# Recognizing a Helical Face of a DUF2203 Protein

A histidine stands partway along one helix of the target, a DUF2203 domain-containing protein from unclassified Candidatus Omnitrophota. Beside it lies an aspartate, with aromatic and aliphatic side chains on the neighboring turns. This surface was the site for a minibinder of 93 residues.

Target sequence: MTRKKRRIFTLQEADALLPELEKRLKLLRTKKEAYSRTHDLLFMHELVCTAERTNGVLEEKDDLEDGIHALEGAIEDLAKDVETIFAMGCLLRNIEKGRVEFFGKHEGREVYFSWQLGEPHISHYRPFEGKVHERVPLSGKPATKSQK

Starting binder: ERLSREELIEILREVYFEVRDDIFDIVFSSGFDEDDLEFALARVNDIIKEALLKHFRRRGLDYSFFNFLFNLLFRHFYRSLYRFFPIRRRLRR

Structure prediction before any mutation:
């Protein structure tokens, strides 16, 4: 039986990473946007090729091959940045929102400390057995996300 | 009735942009390993099928082209899933 070792963060250790995470998550969002554009362009080229094949007009494989290579490059670029974030010991939950989690302990229980771009500090956690979108304030009780 | 070329392209484009962000969220979330890939593929399959079925039902189409459109959409997204998950897992070590 192989068990993965998991870094256990104190709240202070996780908070110390936030300035670097903010920089990397903003860059990662930009790279995801570039990937999305490349993905869309390849899809549109495939649509054109499909329509042309139906009419008996064929394009050469080369039209798609350049797009596939560009997509592979974008995937590799993203994977490097995702791997860097993982190597810092956190979980990447949502690129668009810039959301990460840190495995740690809160009041003697294992939890995932939760942070999102725009939050000045880690102020939430997810219970270890909680749903992936659940965010509970560190002050103890769940609070409404909207205060207004 | 037969699916015209224009209708085929419009359905593919509408479904693609309807599902793209949800599928990208699946691709780029943490927790990549072989078990995650199989679950991710099943989720992508369901998302595409549900969206495509909705568009077929709305237009009153028979299902003769359903599998063709499904496979085209799924193959396109599969490129990212299949390539990204093995690379991510390898680099994790």
């Amino acid at each position: 039986m192989t068990r993965k070792k998991r870094r256990i963060f104190t709240l202070q250790e996780a908070d110390a990473l936030l300035p670097e995470l903010e920089k990397r998550l903003k860059l990662l969002r930009t790279k995801k946007e570039a990937y999305s554009r490349t993905h869309d362009l390849l899809f549109m080229h495939e649509l054109v090729c499909t329509a042309e094949r139906t009419n008996g007009v064929l394009e050469e494989k080369d039209d798609l091959e350049d797009g596939i290579h560009a997509l592979e490059g974008a995937i590799e670029d993203l994977a490097k940045d995702v791997e860097t974030i993982f190597a810092m010991g956190c979980l990447l939950r949502n690129i668009e929102k810039g959301r990460v989690e840190f495995f740690g302990k809160h009041e003697g229980r294992e939890v995932y400390f939760s942070w999102q771009l725009g939050e000045p500090h880690i102020s939430h956690y997810r219970p270890f057995e909680g749903k992936v979108h659940e965010r509970v304030p560190l002050s103890g009780k769940p609070a409404t996300k909207s205060q207004k | 009735e037969r699916l015209s070329r224009e209708e085929l392209i419009e359905i593919l484009r509408e479904v693609y942009f309807e599902v793209r962000d949800d599928i990208f969220d699946i691709v780029f979330s943490s927790g990549f390993d072989e078990d995650d890939l199989e679950f991710a593929l099943a989720r992508v399959n369901d998302i595409i099928k549900e969206a495509l079925l909705k568009h077929f039902r709305r237009r009153g189409l028979d299902y003769s082209f359903f599998n063709f459109l499904f496979n085209l959409l799924f193959r396109h997204f599969y490129r990212s899933l299949y390539r990204f998950f093995p690379i991510r897992r390898r680099l994790r070590r």

The binder's first and third helices lay against the site. All structures and outcomes here came from computational prediction, not measurement. Each step made substitutions in the parent sequence, meaning the best binder up to that point.

## 1. L12M/S29T/L72I

The L12M/S29T/L72I variant's affinity was estimated to be higher than that of the starting binder, and it became the parent sequence. In the first helix, M12 kept leucine's contact with target L47, while T29 settled against target L92 and R93, which serine had only grazed. In the third helix, I72 drew back from target T50. Threonine's extra methyl group may have improved the fit, although its share could not be separated.

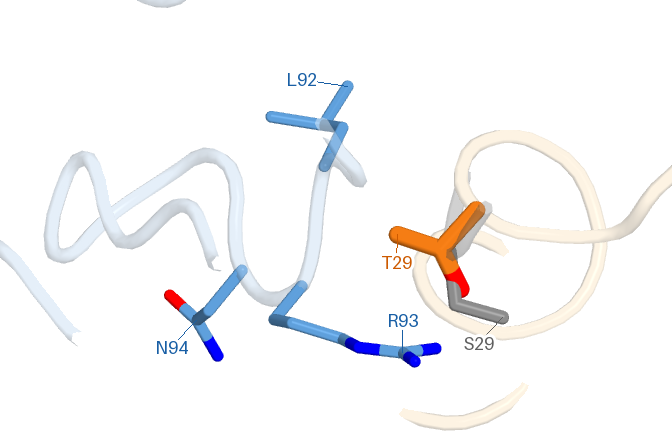
S29T beside target L92, R93 and N94, with the old side chain gray, the new one orange and target residues blue. Dashes in these pictures mark polar contacts in a single prediction; only those that persist from model to model count as bonds in the text.

## 2. L8K/F24P/S80Q

Following L8K/F24P/S80Q, the binder was predicted to bind less tightly, and the parent stayed. K8 lost leucine's contact with target A51. The F24 ring had spanned target K32, Y35, S36 and H39, but proline reached only K32 and Y35 and could also have strained the helix. Q80 gave up serine's hydrogen bonds to target Y35 and H39. Any of these losses could have contributed.

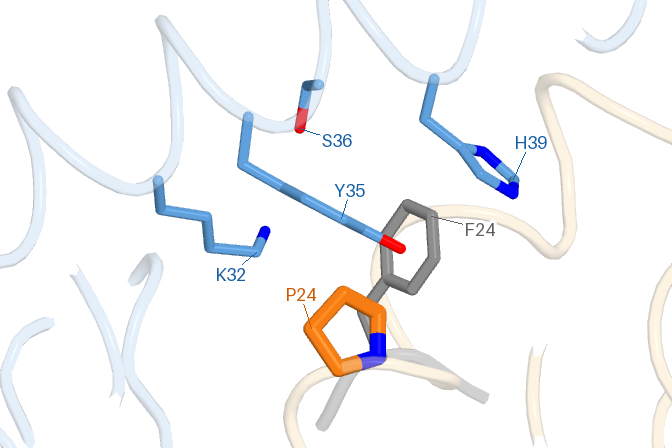
F24P with target K32, Y35, S36 and H39.

## 3. D25E/R79N/F84H

The sequence containing D25E/R79N/F84H bound with about the same predicted tightness and was not adopted. The longer E25 formed a salt bridge with target K32 and hydrogen bonds to the backbone of I95 and E96, though it remained near E96's like charge. N79 lost the salt bridge to target E46, and H84 touched target E72 and I75 where phenylalanine had met I75 and A79. Gains and losses may have canceled.

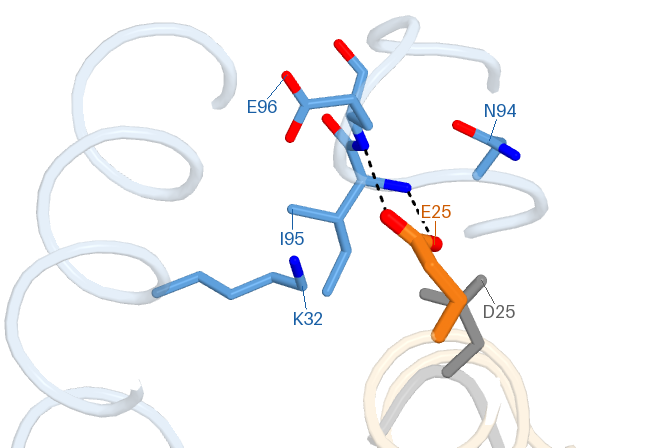
D25E with target K32, N94, I95 and E96.

## 4. R20N/I87K

With R20N/I87K, the predicted interaction suffered greatly, and the variant was discarded. In the parent, R20 formed a salt bridge with target D40, and I87 rested against target E76. No reliable bound arrangement emerged, so the new contacts could not be read. Losing the positive charge opposite D40 was one plausible cause.

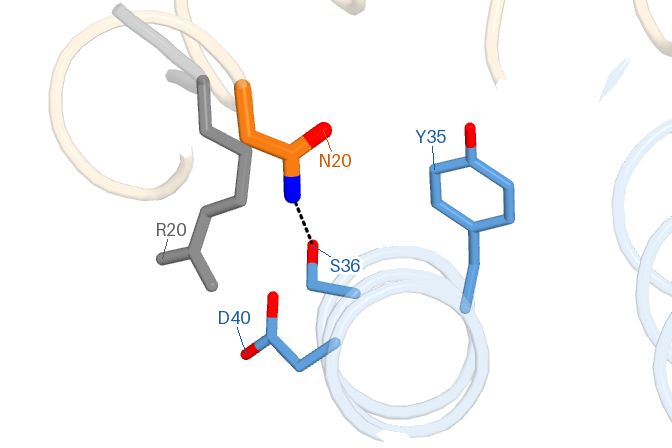
R20N with target Y35, S36 and D40.

## 5. F77W/L91R

The F77W/L91R variant's affinity was estimated to be lower than the parent's, so neither substitution was kept. W77 met target H39 as phenylalanine had, finding no new partner for its larger ring. L91 had lain against target A79 and K80, whereas arginine only brushed E83. The opposite charges formed no salt bridge to offset the lost packing.

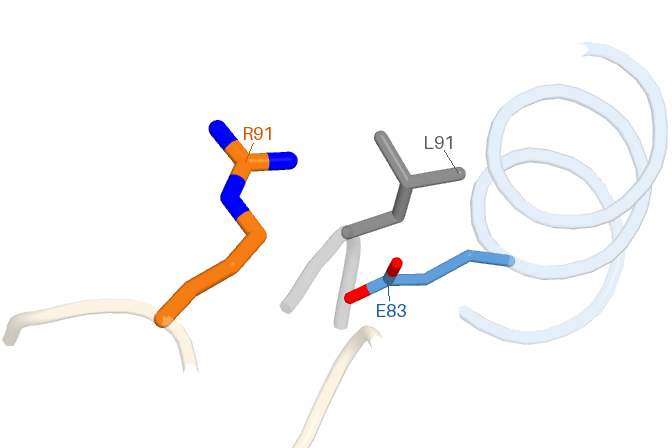
L91R near target E83, with the old binder laid onto the new pose.

## 6. D25L/F84M

Following D25L/F84M, the binder was expected to bind about as tightly as the parent, which was retained. L25 removed a negative charge near target E96 and touched R93 and I95. M84 preserved phenylalanine's contacts with target I75 and A79, suggesting that this nonpolar patch did not require a ring.

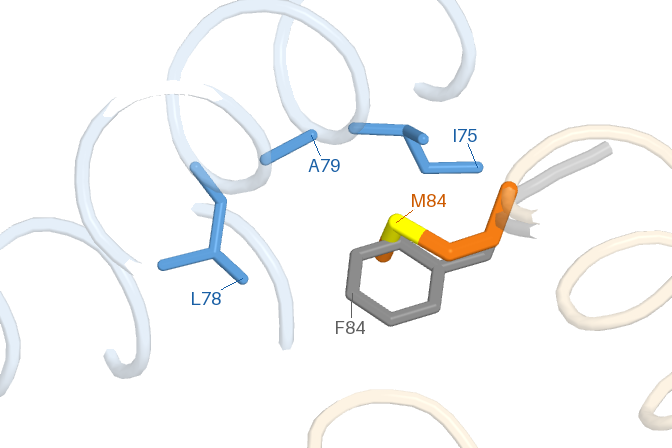
F84M with target I75, L78 and A79.

## 7. M12Y/R79N

The sequence containing M12Y/R79N bound more loosely in the model and was set aside. Y12 reached target F43 as well as L47, but binder L73 lost F43 and binder L8 lost target A51, as though the ring had displaced its neighbors. N79 again gave up the salt bridge to target E46. Since R79N had also appeared in a neutral step, that loss was not clearly responsible.

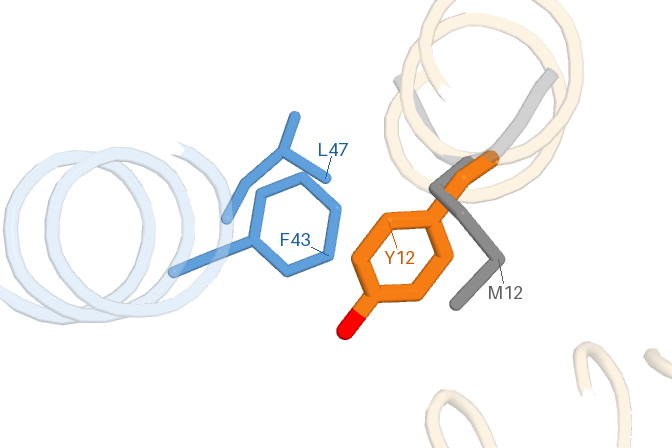
M12Y with target F43 and L47.

## 8. R20F/R75V

The computed interaction with the R20F/R75V variant suffered severely, leaving the parent in place. F20 abandoned the salt bridge to target D40 and lay across Y35, S36 and H39, while binder F24 lost its hold on S36 and H39. Position 75 had no lasting target contact before or after. The likelier cause was therefore the ring at 20, which could not complement the aspartate and seemed to compete with F24.

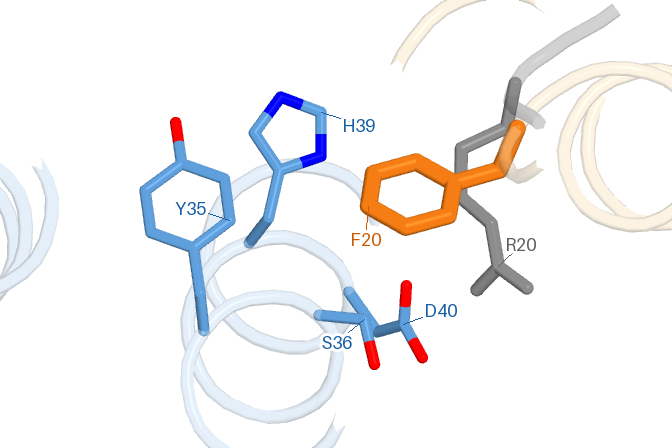
R20F with target Y35, S36, H39 and D40.

## 9. D25N/V27M

The D25N/V27M variant's affinity was estimated to exceed the parent's, and both substitutions were carried forward. N25 removed the like charge near target E96 and hydrogen-bonded to the backbone of I95. M27 lightly touched target Y35 and I75, where valine had made no stable contact. Charge removal had brought no net gain in step 6, so pairing it with a hydrogen bond, or methionine's added reach, may have mattered.

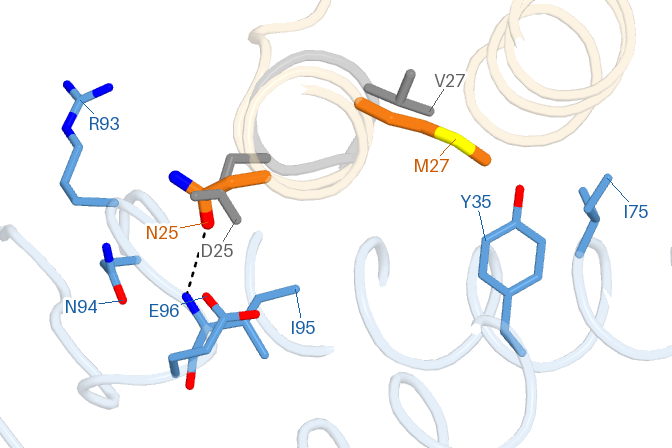
D25N/V27M with target Y35, I75, R93, N94, I95 and E96.

## 10. Y16N/R20Y

Following Y16N/R20Y, the binder was predicted to bind far less tightly, and the pair was dropped. N16 still hydrogen-bonded to target H39 and D40 and touched F43, but lacked tyrosine's packing against H39 and D40 and its bond to the D40 backbone. Y20 traded the D40 salt bridge for contacts with target Y35, S36 and H39, including a hydrogen bond to S36. These apparently could not replace what was lost around D40.

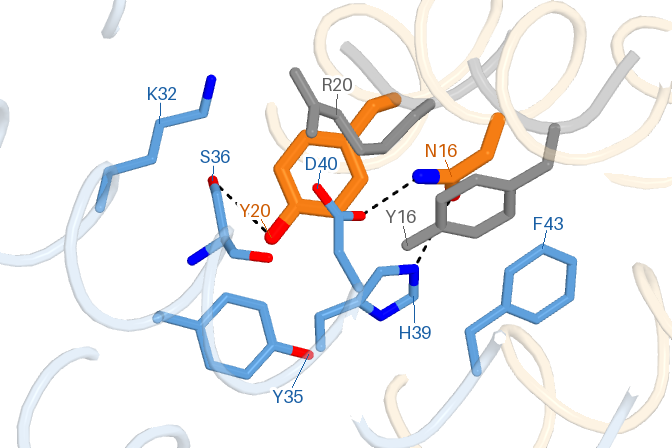
Y16N/R20Y with target K32, Y35, S36, H39, D40 and F43.

## 11. R20K/F84V

The sequence containing R20K/F84V was modelled as binding more tightly and became the parent. Lysine preserved the salt bridge to target D40 and added a hydrogen bond to S36. V84 kept only target I75 of the I75, L78 and A79 that phenylalanine had covered. Binder F28 meanwhile shifted from target K32 and I95 toward I75, A79 and V82, perhaps using the vacated space. Either substitution could have supplied the gain.

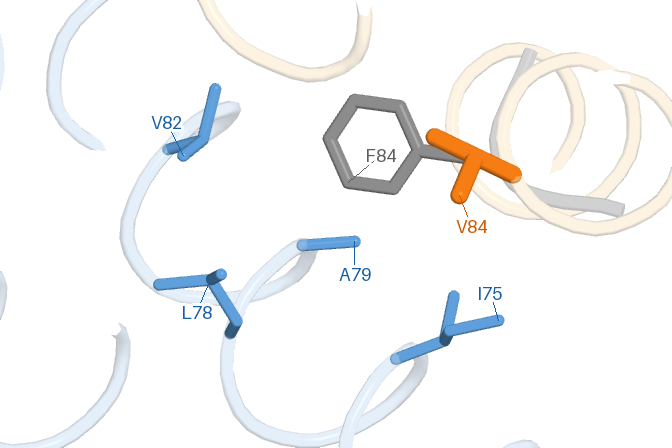
F84V with target I75, L78, A79 and V82.

## 12. R5M/D33E

With R5M/D33E, the predicted interaction was essentially unaffected, and the parent stood. Near the binder's N-terminus, M5 touched target A51 and T54 where arginine had met A51 and E52. Loop position 33 had no persistent target contact with either acid. Both sites lay outside the center of the interface, which may explain their tolerance.

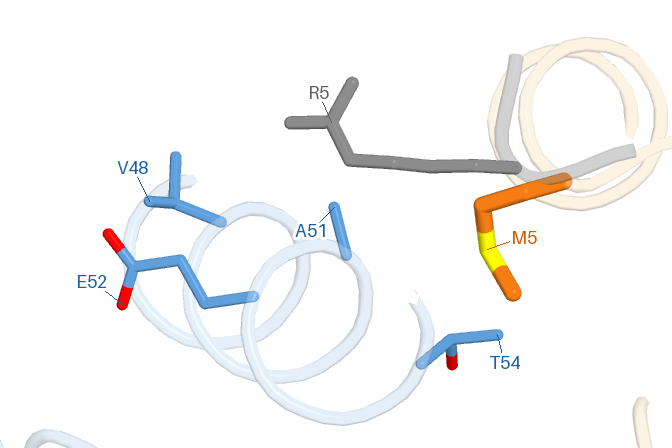
R5M with target V48, A51, E52 and T54.

## 13. I9L/H76L

The I9L/H76L variant's affinity was estimated to be higher than the parent's, and it was adopted. L9 added target T50 to isoleucine's contacts with L47 and A51, and nearby binder M12 gained target F43 and E46. L76 gave up histidine's hydrogen bond to target E46 but stayed against H39, L42 and F43. Better nonpolar packing, from either leucine or both, may have outweighed the lost bond.

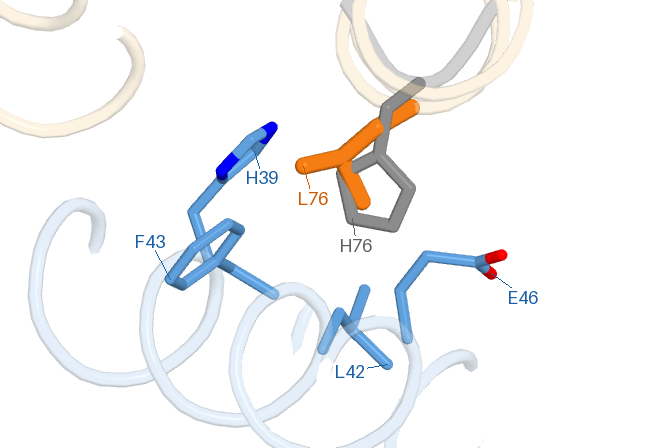
H76L with target H39, L42, F43 and E46.

## 14. R5A/K20M/I87F

Following R5A/K20M/I87F, the binder was expected to bind much less tightly, and nothing was carried forward. In the parent, R5 hydrogen-bonded to target T54 and the A51 backbone, K20 engaged S36 and D40, and I87 lay against I75 and E76. The variant could not be placed reliably on the target. As in step 4, positions 20 and 87 changed together, so the lost charge was only one possible cause.

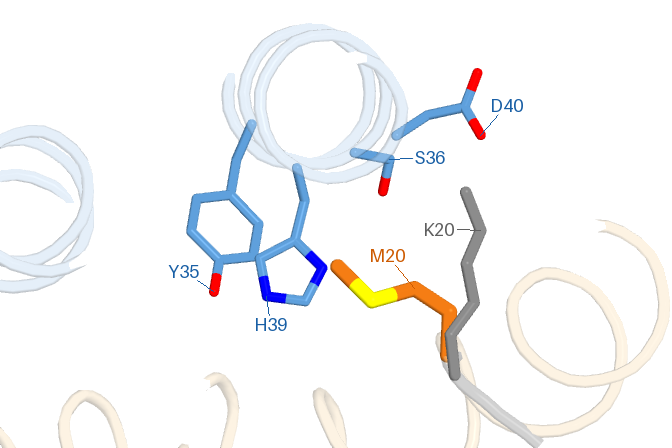
K20M with target Y35, S36, H39 and D40.

## 15. K20H/L91A

The sequence containing K20H/L91A bound far more loosely in the prediction and was rejected. Histidine, shorter than lysine and mostly neutral, touched target S36 but lost both the hydrogen bond to it and the salt bridge to D40. A91 retained leucine's partners, target A79, K80 and E83, albeit with a smaller side chain. The contacts pointed mainly to position 20.

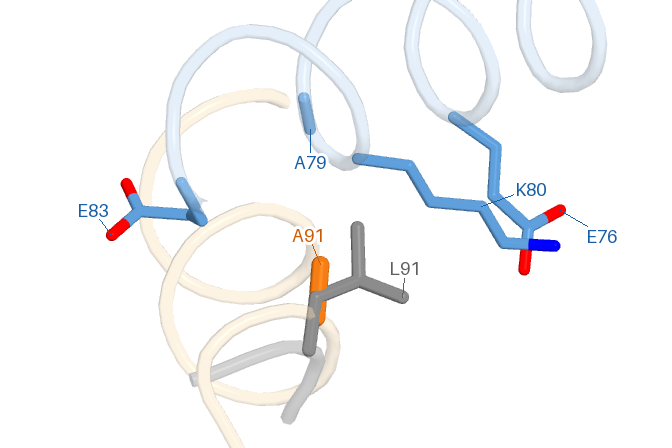
L91A with target E76, A79, K80 and E83.

## What the target favors

The best design came from step 13 and was predicted to bind far better than the start, with a confidently modelled interface. It carried I9L/L12M/R20K/D25N/V27M/S29T/L72I/H76L/F84V.

Final binder: ERLSREELLEIMREVYFEVKDDIFNIMFTSGFDEDDLEFALARVNDIIKEALLKHFRRRGLDYSFFNFLFNILFRLFYRSLYRVFPIRRRLRR

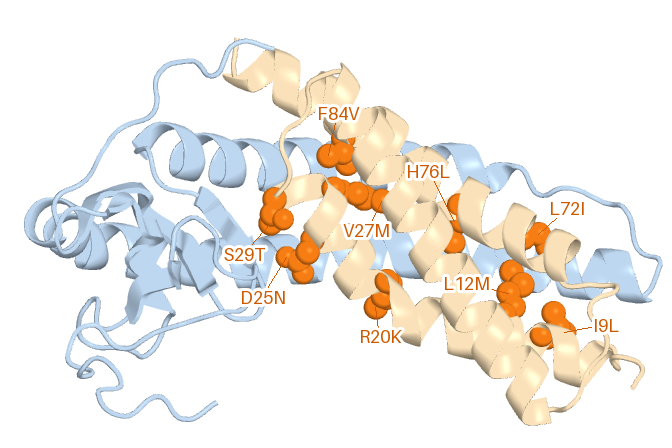
The final complex, with the target pale blue, the binder pale orange and side chains that differ from the start as orange spheres.

Above all, the predictions favored a long, positively charged side chain at binder position 20, opposite target D40. Every variant without arginine or lysine there fared far worse, although each carried other substitutions. Around it, the favored designs kept Y16 against target H39, D40 and F43, and F24 across K32, Y35, S36 and H39.

Nonpolar side chains carried the flanks: L9 and M12 against target L47 and T50, L76 against L42 and F43, and F28 with a small V84 against the I75 to V82 surface. At the edges, the preferred designs had a neutral hydrogen-bonding N25 near target I95 and E96, T29 against L92 and R93, and I87 and L91 along the helix bearing E76 and A79.

The predictions argued against neutral residues at binder position 20 and, less firmly, against proline at 24, a small side chain at 16, a bulky ring at 12 and arginine at 91.